The site on this phage regulatory protein from Bacillota poses a problem of mixed chemistry. Its helices and loops set leucine, isoleucine and valine side chains among lysines, glutamates and an arginine, so an antibody Fv has to cover nonpolar surface while leaving nearby charges with either a partner or access to water.

Target sequence: MGDVELRKLRTKLGYTQETLGERIGVEQPYISRLENGEIEFMTIGKLKKLSHALQVHPVKLLEILLKEERKGKKNGCL

Starting Fv: VH: QVQLVQSGAEVKKPGASVKVSCKGSGYTFTDDAIHWVRQAPGQRLEWIGEILTESGKAKYNQKFKGRVTLTVDISASTAYMELSSLRSEDTAVYYCARPIDYDTERSTEIWGQGTLVTVSS VL: DVVMTQSPLSLPVTPGEPASISCRSSQSLEPWKDINYLNWYLQKPGQSPQLLIYGASNRVSGVPDRFSGSGSGTDFTLKISRVEAEDVGVYYCMQLLQMPFTFGQGTKVEIK

Modelled complex:
Amino acid sequence: MGDVELRKLRTKLGYTQETLGERIGVEQPYISRLENGEIEFMTIGKLKKLSHALQVHPVKLLEILLKEERKGKKNGCL
Amino acid sequence: QVQLVQSGAEVKKPGASVKVSCKGSGYTFTDDAIHWVRQAPGQRLEWIGEILTESGKAKYNQKFKGRVTLTVDISASTAYMELSSLRSEDTAVYYCARPIDYDTERSTEIWGQGTLVTVSS
Amino acid sequence: DVVMTQSPLSLPVTPGEPASISCRSSQSLEPWKDINYLNWYLQKPGQSPQLLIYGASNRVSGVPDRFSGSGSGTDFTLKISRVEAEDVGVYYCMQLLQMPFTFGQGTKVEIK
Repeated sequence: MGDVELRKLRTKLGYTQETLGERIGVEQPYISRLENGEIEFMTIGKLKKLSHALQVHPVKLLEILLKEERKGKKNGCL
Repeated sequence: QVQLVQSGAEVKKPGASVKVSCKGSGYTFTDDAIHWVRQAPGQRLEWIGEILTESGKAKYNQKFKGRVTLTVDISASTAYMELSSLRSEDTAVYYCARPIDYDTERSTEIWGQGTLVTVSS
Repeated sequence: DVVMTQSPLSLPVTPGEPASISCRSSQSLEPWKDINYLNWYLQKPGQSPQLLIYGASNRVSGVPDRFSGSGSGTDFTLKISRVEAEDVGVYYCMQLLQMPFTFGQGTKVEIK
């Protein structure tokens, strides 16, 4: 809820959801779902491409994505 | 062996154009971007722009707006930087670089050997 | 544009002694805690730049452990614990958070 950490990284680096999607070979809705914590079907290949685009080590990026997933599901899963 | 090999030195007159090539080998050329950086004599490094090798989409330092064009030829694994309307202050060594590859244990950033472009009347 | 400022600009060193180079940015390079968009490069005489440190503190594979990077936000430091003759050259910090990516002025490290 509220601003997500992935969105902050994306916008600070000058990407829209569409332009980040173009860089990693996905459509804009894919980026939107990631920023809302929907990461379950992300492949390792997309994780690597995203890490290159955001200039963040893939292990650190995965940590960020897992944190976003927890935010999106924290009180709604019960 | 991963490397970027650039075209040779060039001497140009003011108002001309130059096109520098940057050929990648030893890796999958379309995996990420090629960045272009220059260094005038005695000056700091200056970022010119980047091109995504798979899509051909580029972003530019606005300082060079309208004068620089980045392109790629995927079949030749070669990136190009063309700078037009040359001025004496464009005299510099021009480098291409592939950014660090985070997805291997041997993460490296690769730079070309540099191409001296001299602009003189 | 983000302005990168290095000090000192010239750093003569006796071999075996430590060296320290400061880099300051006009804006924070830390958009998220512990992620800093700051690289350190060495350009040896007559050579292309080579990446030493990425993310402010991460040594690139093959770079000797006498090199270390520290700092966050707007203030960063590169340290060489014991300078060797092969360490001479110009050191640059570079920010890669905001385009255009920008470099510091360089610090020339030389043997005195």

HC and LC mark the binder's heavy and light chains, and numbering runs sequentially along each chain rather than following an antibody scheme. Every structure and binding outcome here is predicted, and none is measured.

## Variant 1: LC Tyr37Ala

LC Tyr37, in CDR-L1, lies against target Leu9, Leu13 and Gln55 and hydrogen-bonds to the backbone of target Leu54. Introducing Tyr37Ala lowers the predicted affinity, so the starting design remains the running best. The variant cannot be placed reliably, but a methyl group presumably replaces neither the ring's packing nor its hydrogen bond.

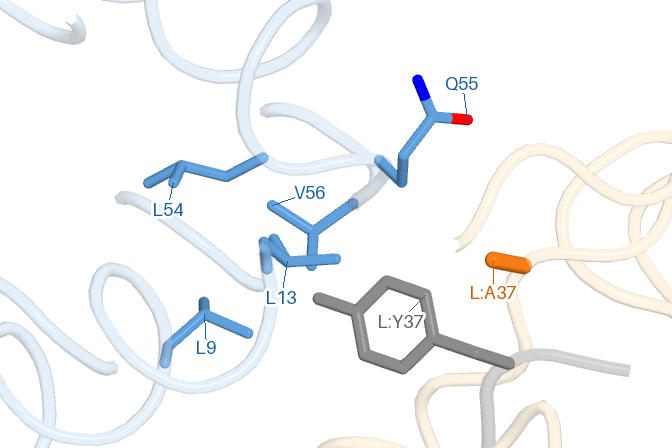
LC Tyr37Ala, with the old side chain in gray, the new one in orange, and target Leu9, Leu13, Leu54 and Gln55 in blue. Here and below, any dashes link polar atoms that lie close in one sampled model; the discussion ignores those that don't recur across predictions.

## Variant 2: HC Tyr102His

HC Tyr102, in CDR-H3, rests along the target stretch from Gln55 to Pro58. In the modelled complex, the Tyr102His variant binds far less favorably than the running best. No dependable geometry emerges, though I suspect the smaller, more polar imidazole is a poor cover for target Val56 and Pro58.

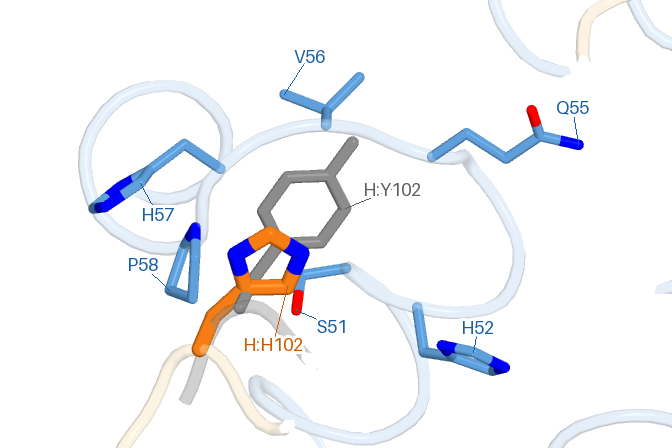
HC Tyr102His beside target Gln55, Val56, His57 and Pro58.

## Variant 3: HC Leu52Asp

HC Leu52, in CDR-H2, leans on target Arg23. Our model suggests that Leu52Asp severely hinders recognition. An acid beside an arginine sounds attractive, but HC Glu50 already pairs with it. Without a trustworthy structure, I can only infer that another carboxylate crowds like charges and sacrifices nonpolar packing.

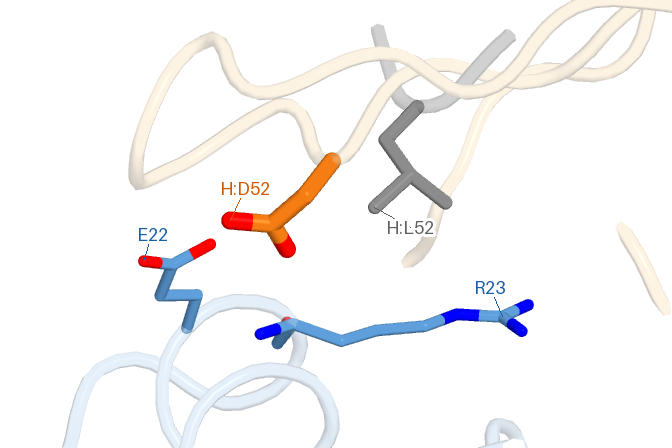
HC Leu52Asp with target Glu22 and Arg23.

## Variant 4: HC Asp32Lys

HC Asp32, in CDR-H1, hydrogen-bonds to target His52. Reversing its charge with Asp32Lys leaves the predicted affinity about the same, and the mutation is not kept. The lysine and HC Tyr102 both now touch that histidine, and LC Trp32 gains a hydrogen bond to target Glu5. The original bond seems either minor or easily compensated.

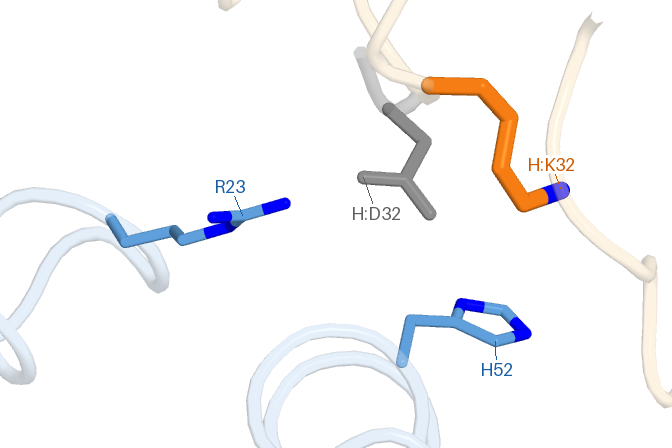
HC Asp32Lys with target Arg23 and His52.

## Variant 5: LC Pro31Val

LC Pro31, in CDR-L1, contacts Leu9 and Lys12 on a target helix. The Pro31Val variant is computed to bind more favorably and becomes the running best. Valine keeps those contacts and adds target Lys8, while LC Trp32 hydrogen-bonds to target Glu5. The branched side chain probably suits the aliphatic stems of the lysines, and removing proline may also let the loop adjust.

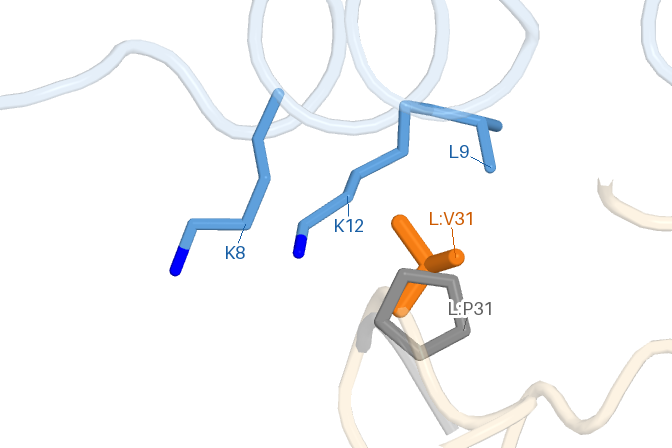
LC Pro31Val against target Lys8, Leu9 and Lys12.

## Variant 6: HC Tyr102Asn

In the running best, HC Tyr102 covers target Val56, His57 and Pro58. The model indicates that Tyr102Asn greatly impairs recognition, and it settles on no convincing arrangement. As with histidine, a smaller polar group likely offers this patch too little hydrophobic surface.

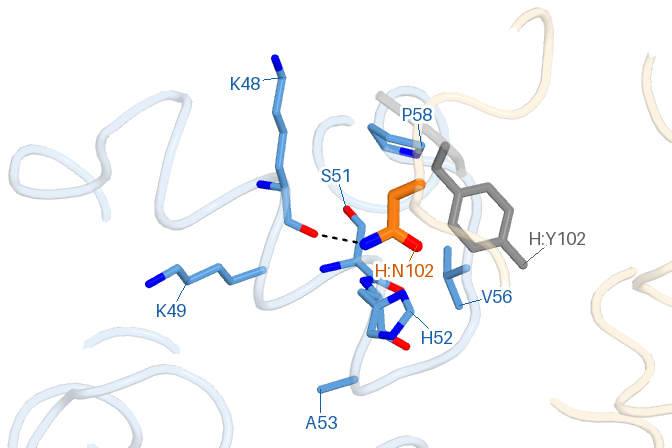
HC Tyr102Asn near target Ser51, His52, Val56 and Pro58.

## Variant 7: LC Trp32Ile

LC Trp32, in CDR-L1, now engages target Glu5 through packing and a hydrogen bond. Introducing Trp32Ile raises the predicted affinity by a large margin, and the mutation is carried forward. Isoleucine gives up the hydrogen bond but nestles among target Glu5, Lys8, Leu9 and Ile64. A compact aliphatic group apparently fits this surface better than the broad indole.

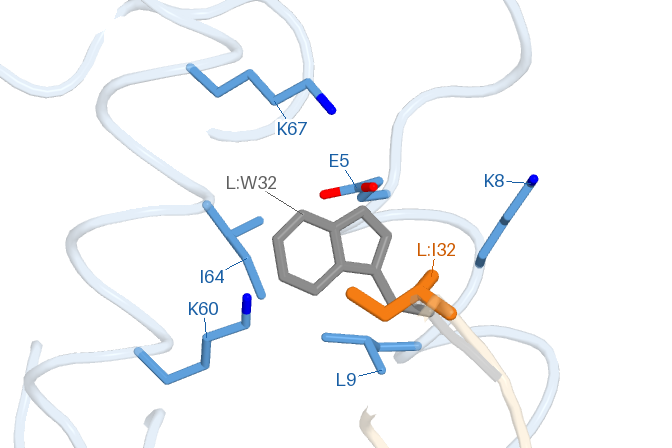
LC Trp32Ile among target Glu5, Lys8, Leu9 and Ile64.

## Variant 8: HC Thr104Val + LC Tyr37Leu

HC Thr104, in CDR-H3, has no persistent contact with the target, whereas LC Tyr37 still meets target Leu9, Leu13, Gln55 and the Leu54 backbone. In the modelled complex, this double variant binds far less favorably than the running best.

The new valine also stays out of contact, and the leucine retains only target Leu13 and Gln55. HC Tyr102 picks up target Gln55, but CDR-L1 lets go of target Lys8 and HC Asp32 loses its bond to target His52. The contacts point toward the missing tyrosine, although the paired mutations cannot be separated here.

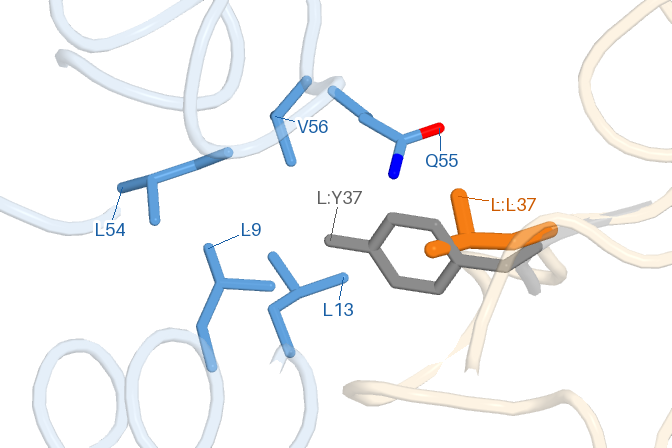
LC Tyr37Leu with target Leu9, Leu13, Leu54 and Gln55.

## Variant 9: HC Leu52Trp + HC Tyr102Asn

HC Leu52 sits on target Arg23, and HC Tyr102 on target Val56, His57 and Pro58. Our model suggests that mutating both strongly hinders recognition. Tryptophan still meets the arginine, but asparagine reaches only target Val56, and salt bridges from HC Glu54 to target Lys49 and HC Asp103 to target Lys48 disappear. Tyr102Asn was damaging alone and could account for this, leaving the tryptophan's effect unknown.

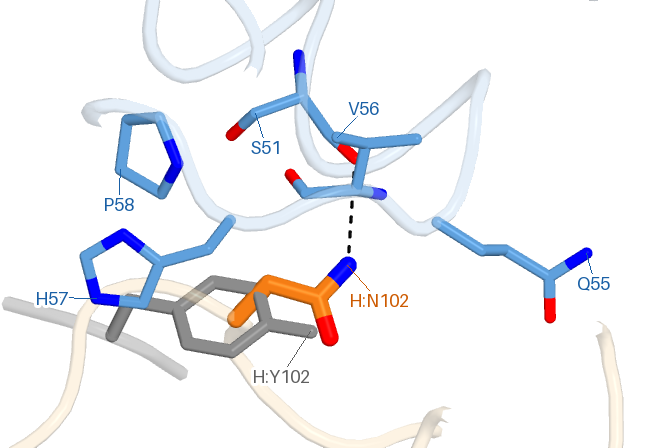
HC Tyr102Asn beside target Val56, His57 and Pro58.

## Variant 10: HC Glu54Asp

HC Glu54, in CDR-H2, forms a salt bridge with target Lys49. Shortening it with Glu54Asp roughly preserves the predicted affinity, and the running best stands. Aspartate makes no lasting contact, so the bridge probably contributes little, as is common when water competes for an ion pair.

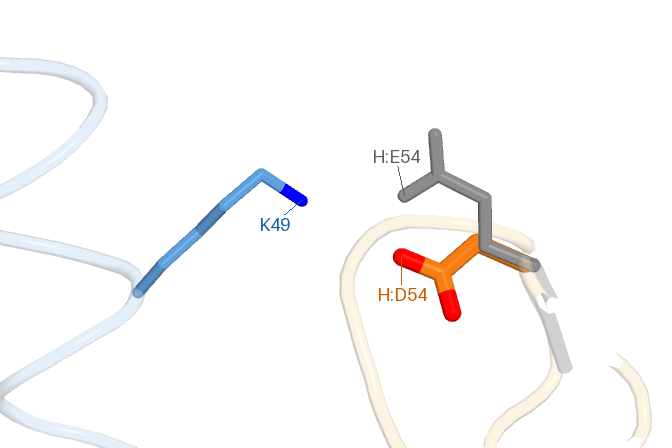
HC Glu54Asp with target Lys49.

## Variant 11: LC Val31Ile + LC Tyr37Val

LC Val31 touches target Lys8, Leu9 and Lys12, while LC Tyr37 links target Leu9 and Leu13 with Leu54 and Gln55. The double variant is computed to bind less favorably than the running best.

The new isoleucine contacts target Leu9 and Leu13, and the new valine keeps only target Gln55. Among other shifts, HC Tyr102 trades target Val56 and His57 for His52. The isoleucine may partly fill the space the ring leaves, but its own effect is not isolated.

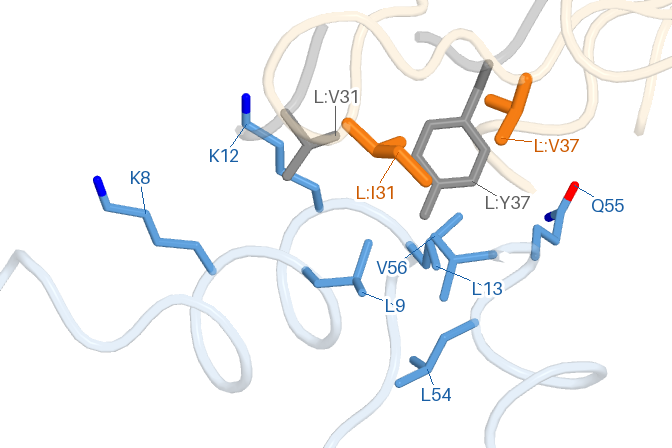
LC Val31Ile + LC Tyr37Val with target Lys8, Leu9, Lys12, Leu13 and Gln55.

## Variant 12: LC Ile32Leu

LC Ile32 lies among target Glu5, Lys8, Leu9 and Ile64. According to the model, Ile32Leu hardly affects recognition, so isoleucine stays. Leucine misses target Ile64 but keeps the rest, and HC Lys57 gains packing against target Glu22. Size and aliphatic character seem to matter more here than the branch point.

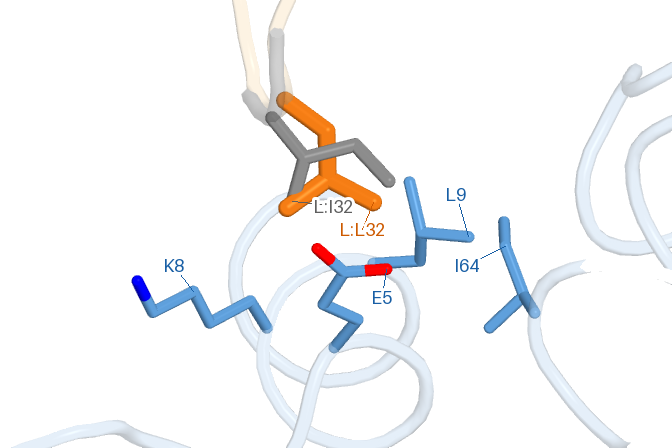
LC Ile32Leu among target Glu5, Lys8, Leu9 and Ile64.

## Variant 13: HC Asp101Leu + LC Leu96Thr

HC Asp101, in CDR-H3, only grazes target His52, and LC Leu96, in CDR-L3, hydrogen-bonds through its backbone to target Gln55. Introducing both mutations raises the predicted affinity, giving a new running best.

HC Leu101 packs against the histidine, while LC Thr96 keeps the backbone bond and adds a side-chain bond to the glutamine. HC Tyr102 spreads onto target Ser51 and His52, bonding to the latter through its own backbone. In exchange, HC Asp32 releases target His52 and HC Asp103 releases target Lys48. Both substitutions make chemical sense, but neither can take the credit alone.

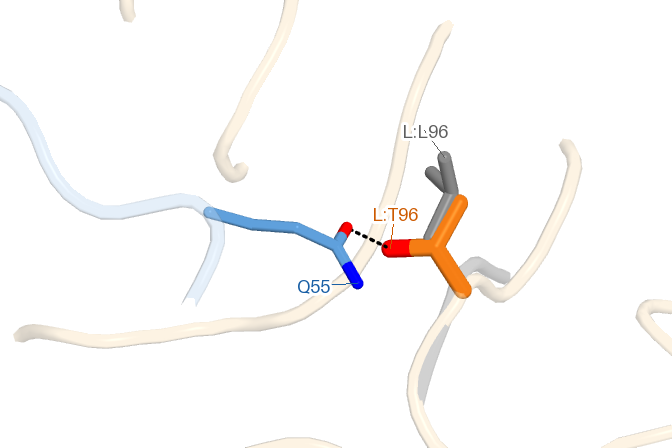
LC Leu96Thr with target Gln55.

## Variant 14: LC Tyr37Val

LC Tyr37 retains its packing on target Leu9, Leu13 and Gln55 and its bond to the Leu54 backbone. In the modelled complex, the Tyr37Val variant binds less favorably than the running best. Valine reaches only target Gln55, and HC Tyr102 loses target Ser51 and its bond to target His52. LC Val31 picks up target Leu13, which apparently cannot make up for the ring.

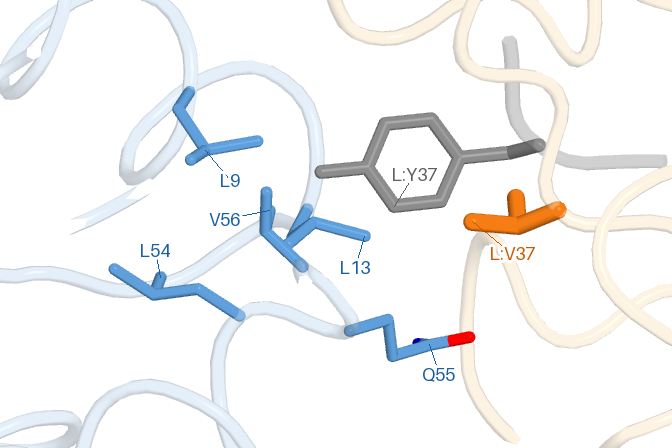
LC Tyr37Val with target Leu9, Leu13, Leu54 and Gln55.

## Variant 15: HC Tyr102Leu

HC Tyr102 now spans target Ser51, His52 and Gln55 through Pro58. Our model suggests that Tyr102Leu leaves recognition essentially unchanged, and tyrosine is retained. Leucine covers target Gln55, Val56 and His57, while HC Asp32 and HC Asp103 make new contacts with target His52. Set against histidine and asparagine, this suggests that hydrophobic bulk matters more than aromaticity, although those were tested in earlier backgrounds.

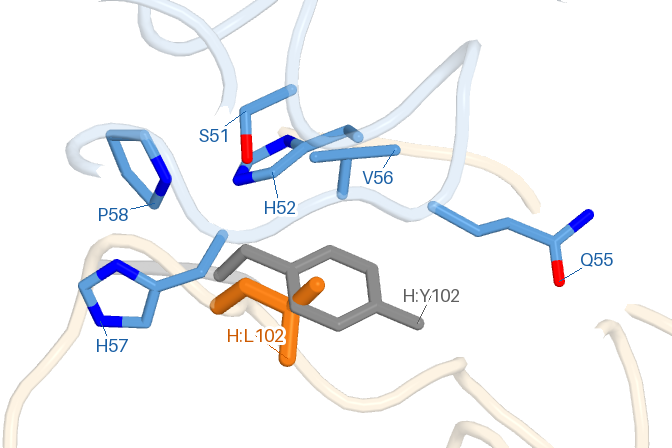
HC Tyr102Leu beside target Ser51, His52 and Gln55 through Pro58.

## Variant 16: LC Tyr37Leu

LC Tyr37 bridges from target Leu9 and Leu13 to target Leu54 and Gln55. Introducing Tyr37Leu alone lowers the predicted affinity. Leucine touches only target Gln55, and LC Val31 and LC Ile32 both lose target Lys8. Hydrophobicity seems insufficient at this position, probably because spanning the site takes tyrosine's length and hydroxyl.

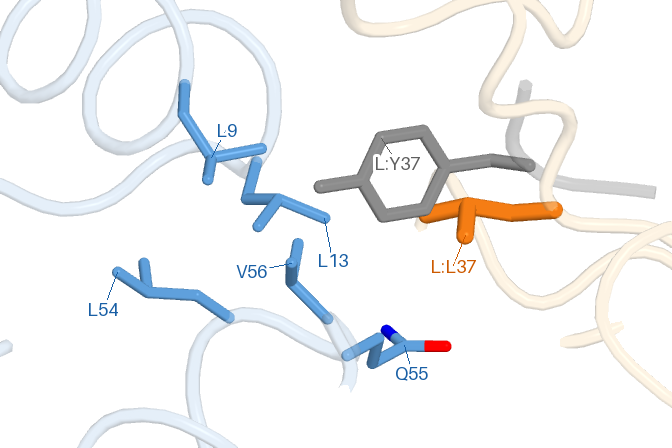
LC Tyr37Leu near target Leu9, Leu13, Leu54 and Gln55.

## What the predictions favor

The best design overall is variant 13, carrying HC Asp101Leu + LC Pro31Val + LC Trp32Ile + LC Leu96Thr. It is predicted to bind far better than the start, with a confidently modelled interface.

Final Fv: VH: QVQLVQSGAEVKKPGASVKVSCKGSGYTFTDDAIHWVRQAPGQRLEWIGEILTESGKAKYNQKFKGRVTLTVDISASTAYMELSSLRSEDTAVYYCARPILYDTERSTEIWGQGTLVTVSS VL: DVVMTQSPLSLPVTPGEPASISCRSSQSLEVIKDINYLNWYLQKPGQSPQLLIYGASNRVSGVPDRFSGSGSGTDFTLKISRVEAEDVGVYYCMQTLQMPFTFGQGTKVEIK

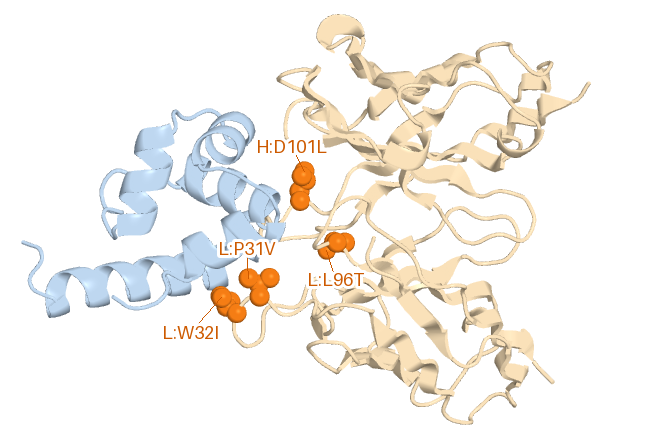
The whole final complex, with the target in pale blue, the binder in pale orange, and side chains that differ from the start as orange spheres.

On the light chain, the predictions favor compact aliphatic residues against the target helix around Leu9: valine at LC 31 and isoleucine or leucine at LC 32. LC 37 wants tyrosine, which connects that helix to the backbone of target Leu54.

On the heavy chain, HC 102 needs a substantial hydrophobic side chain, tyrosine or leucine, over the target loop around Val56. Leucine at HC 101 and threonine at LC 96 are favored as a pair, facing target His52 and Gln55. Target Arg23 is well served by HC Leu52 with acidic partners nearby, while the polar contacts at HC 32 and HC 54 look negotiable.

The changes to avoid, on these predictions, are an aliphatic replacement for LC Tyr37, a return to bulky tryptophan at LC 32, a smaller polar residue at HC 102, and aspartate at HC 52.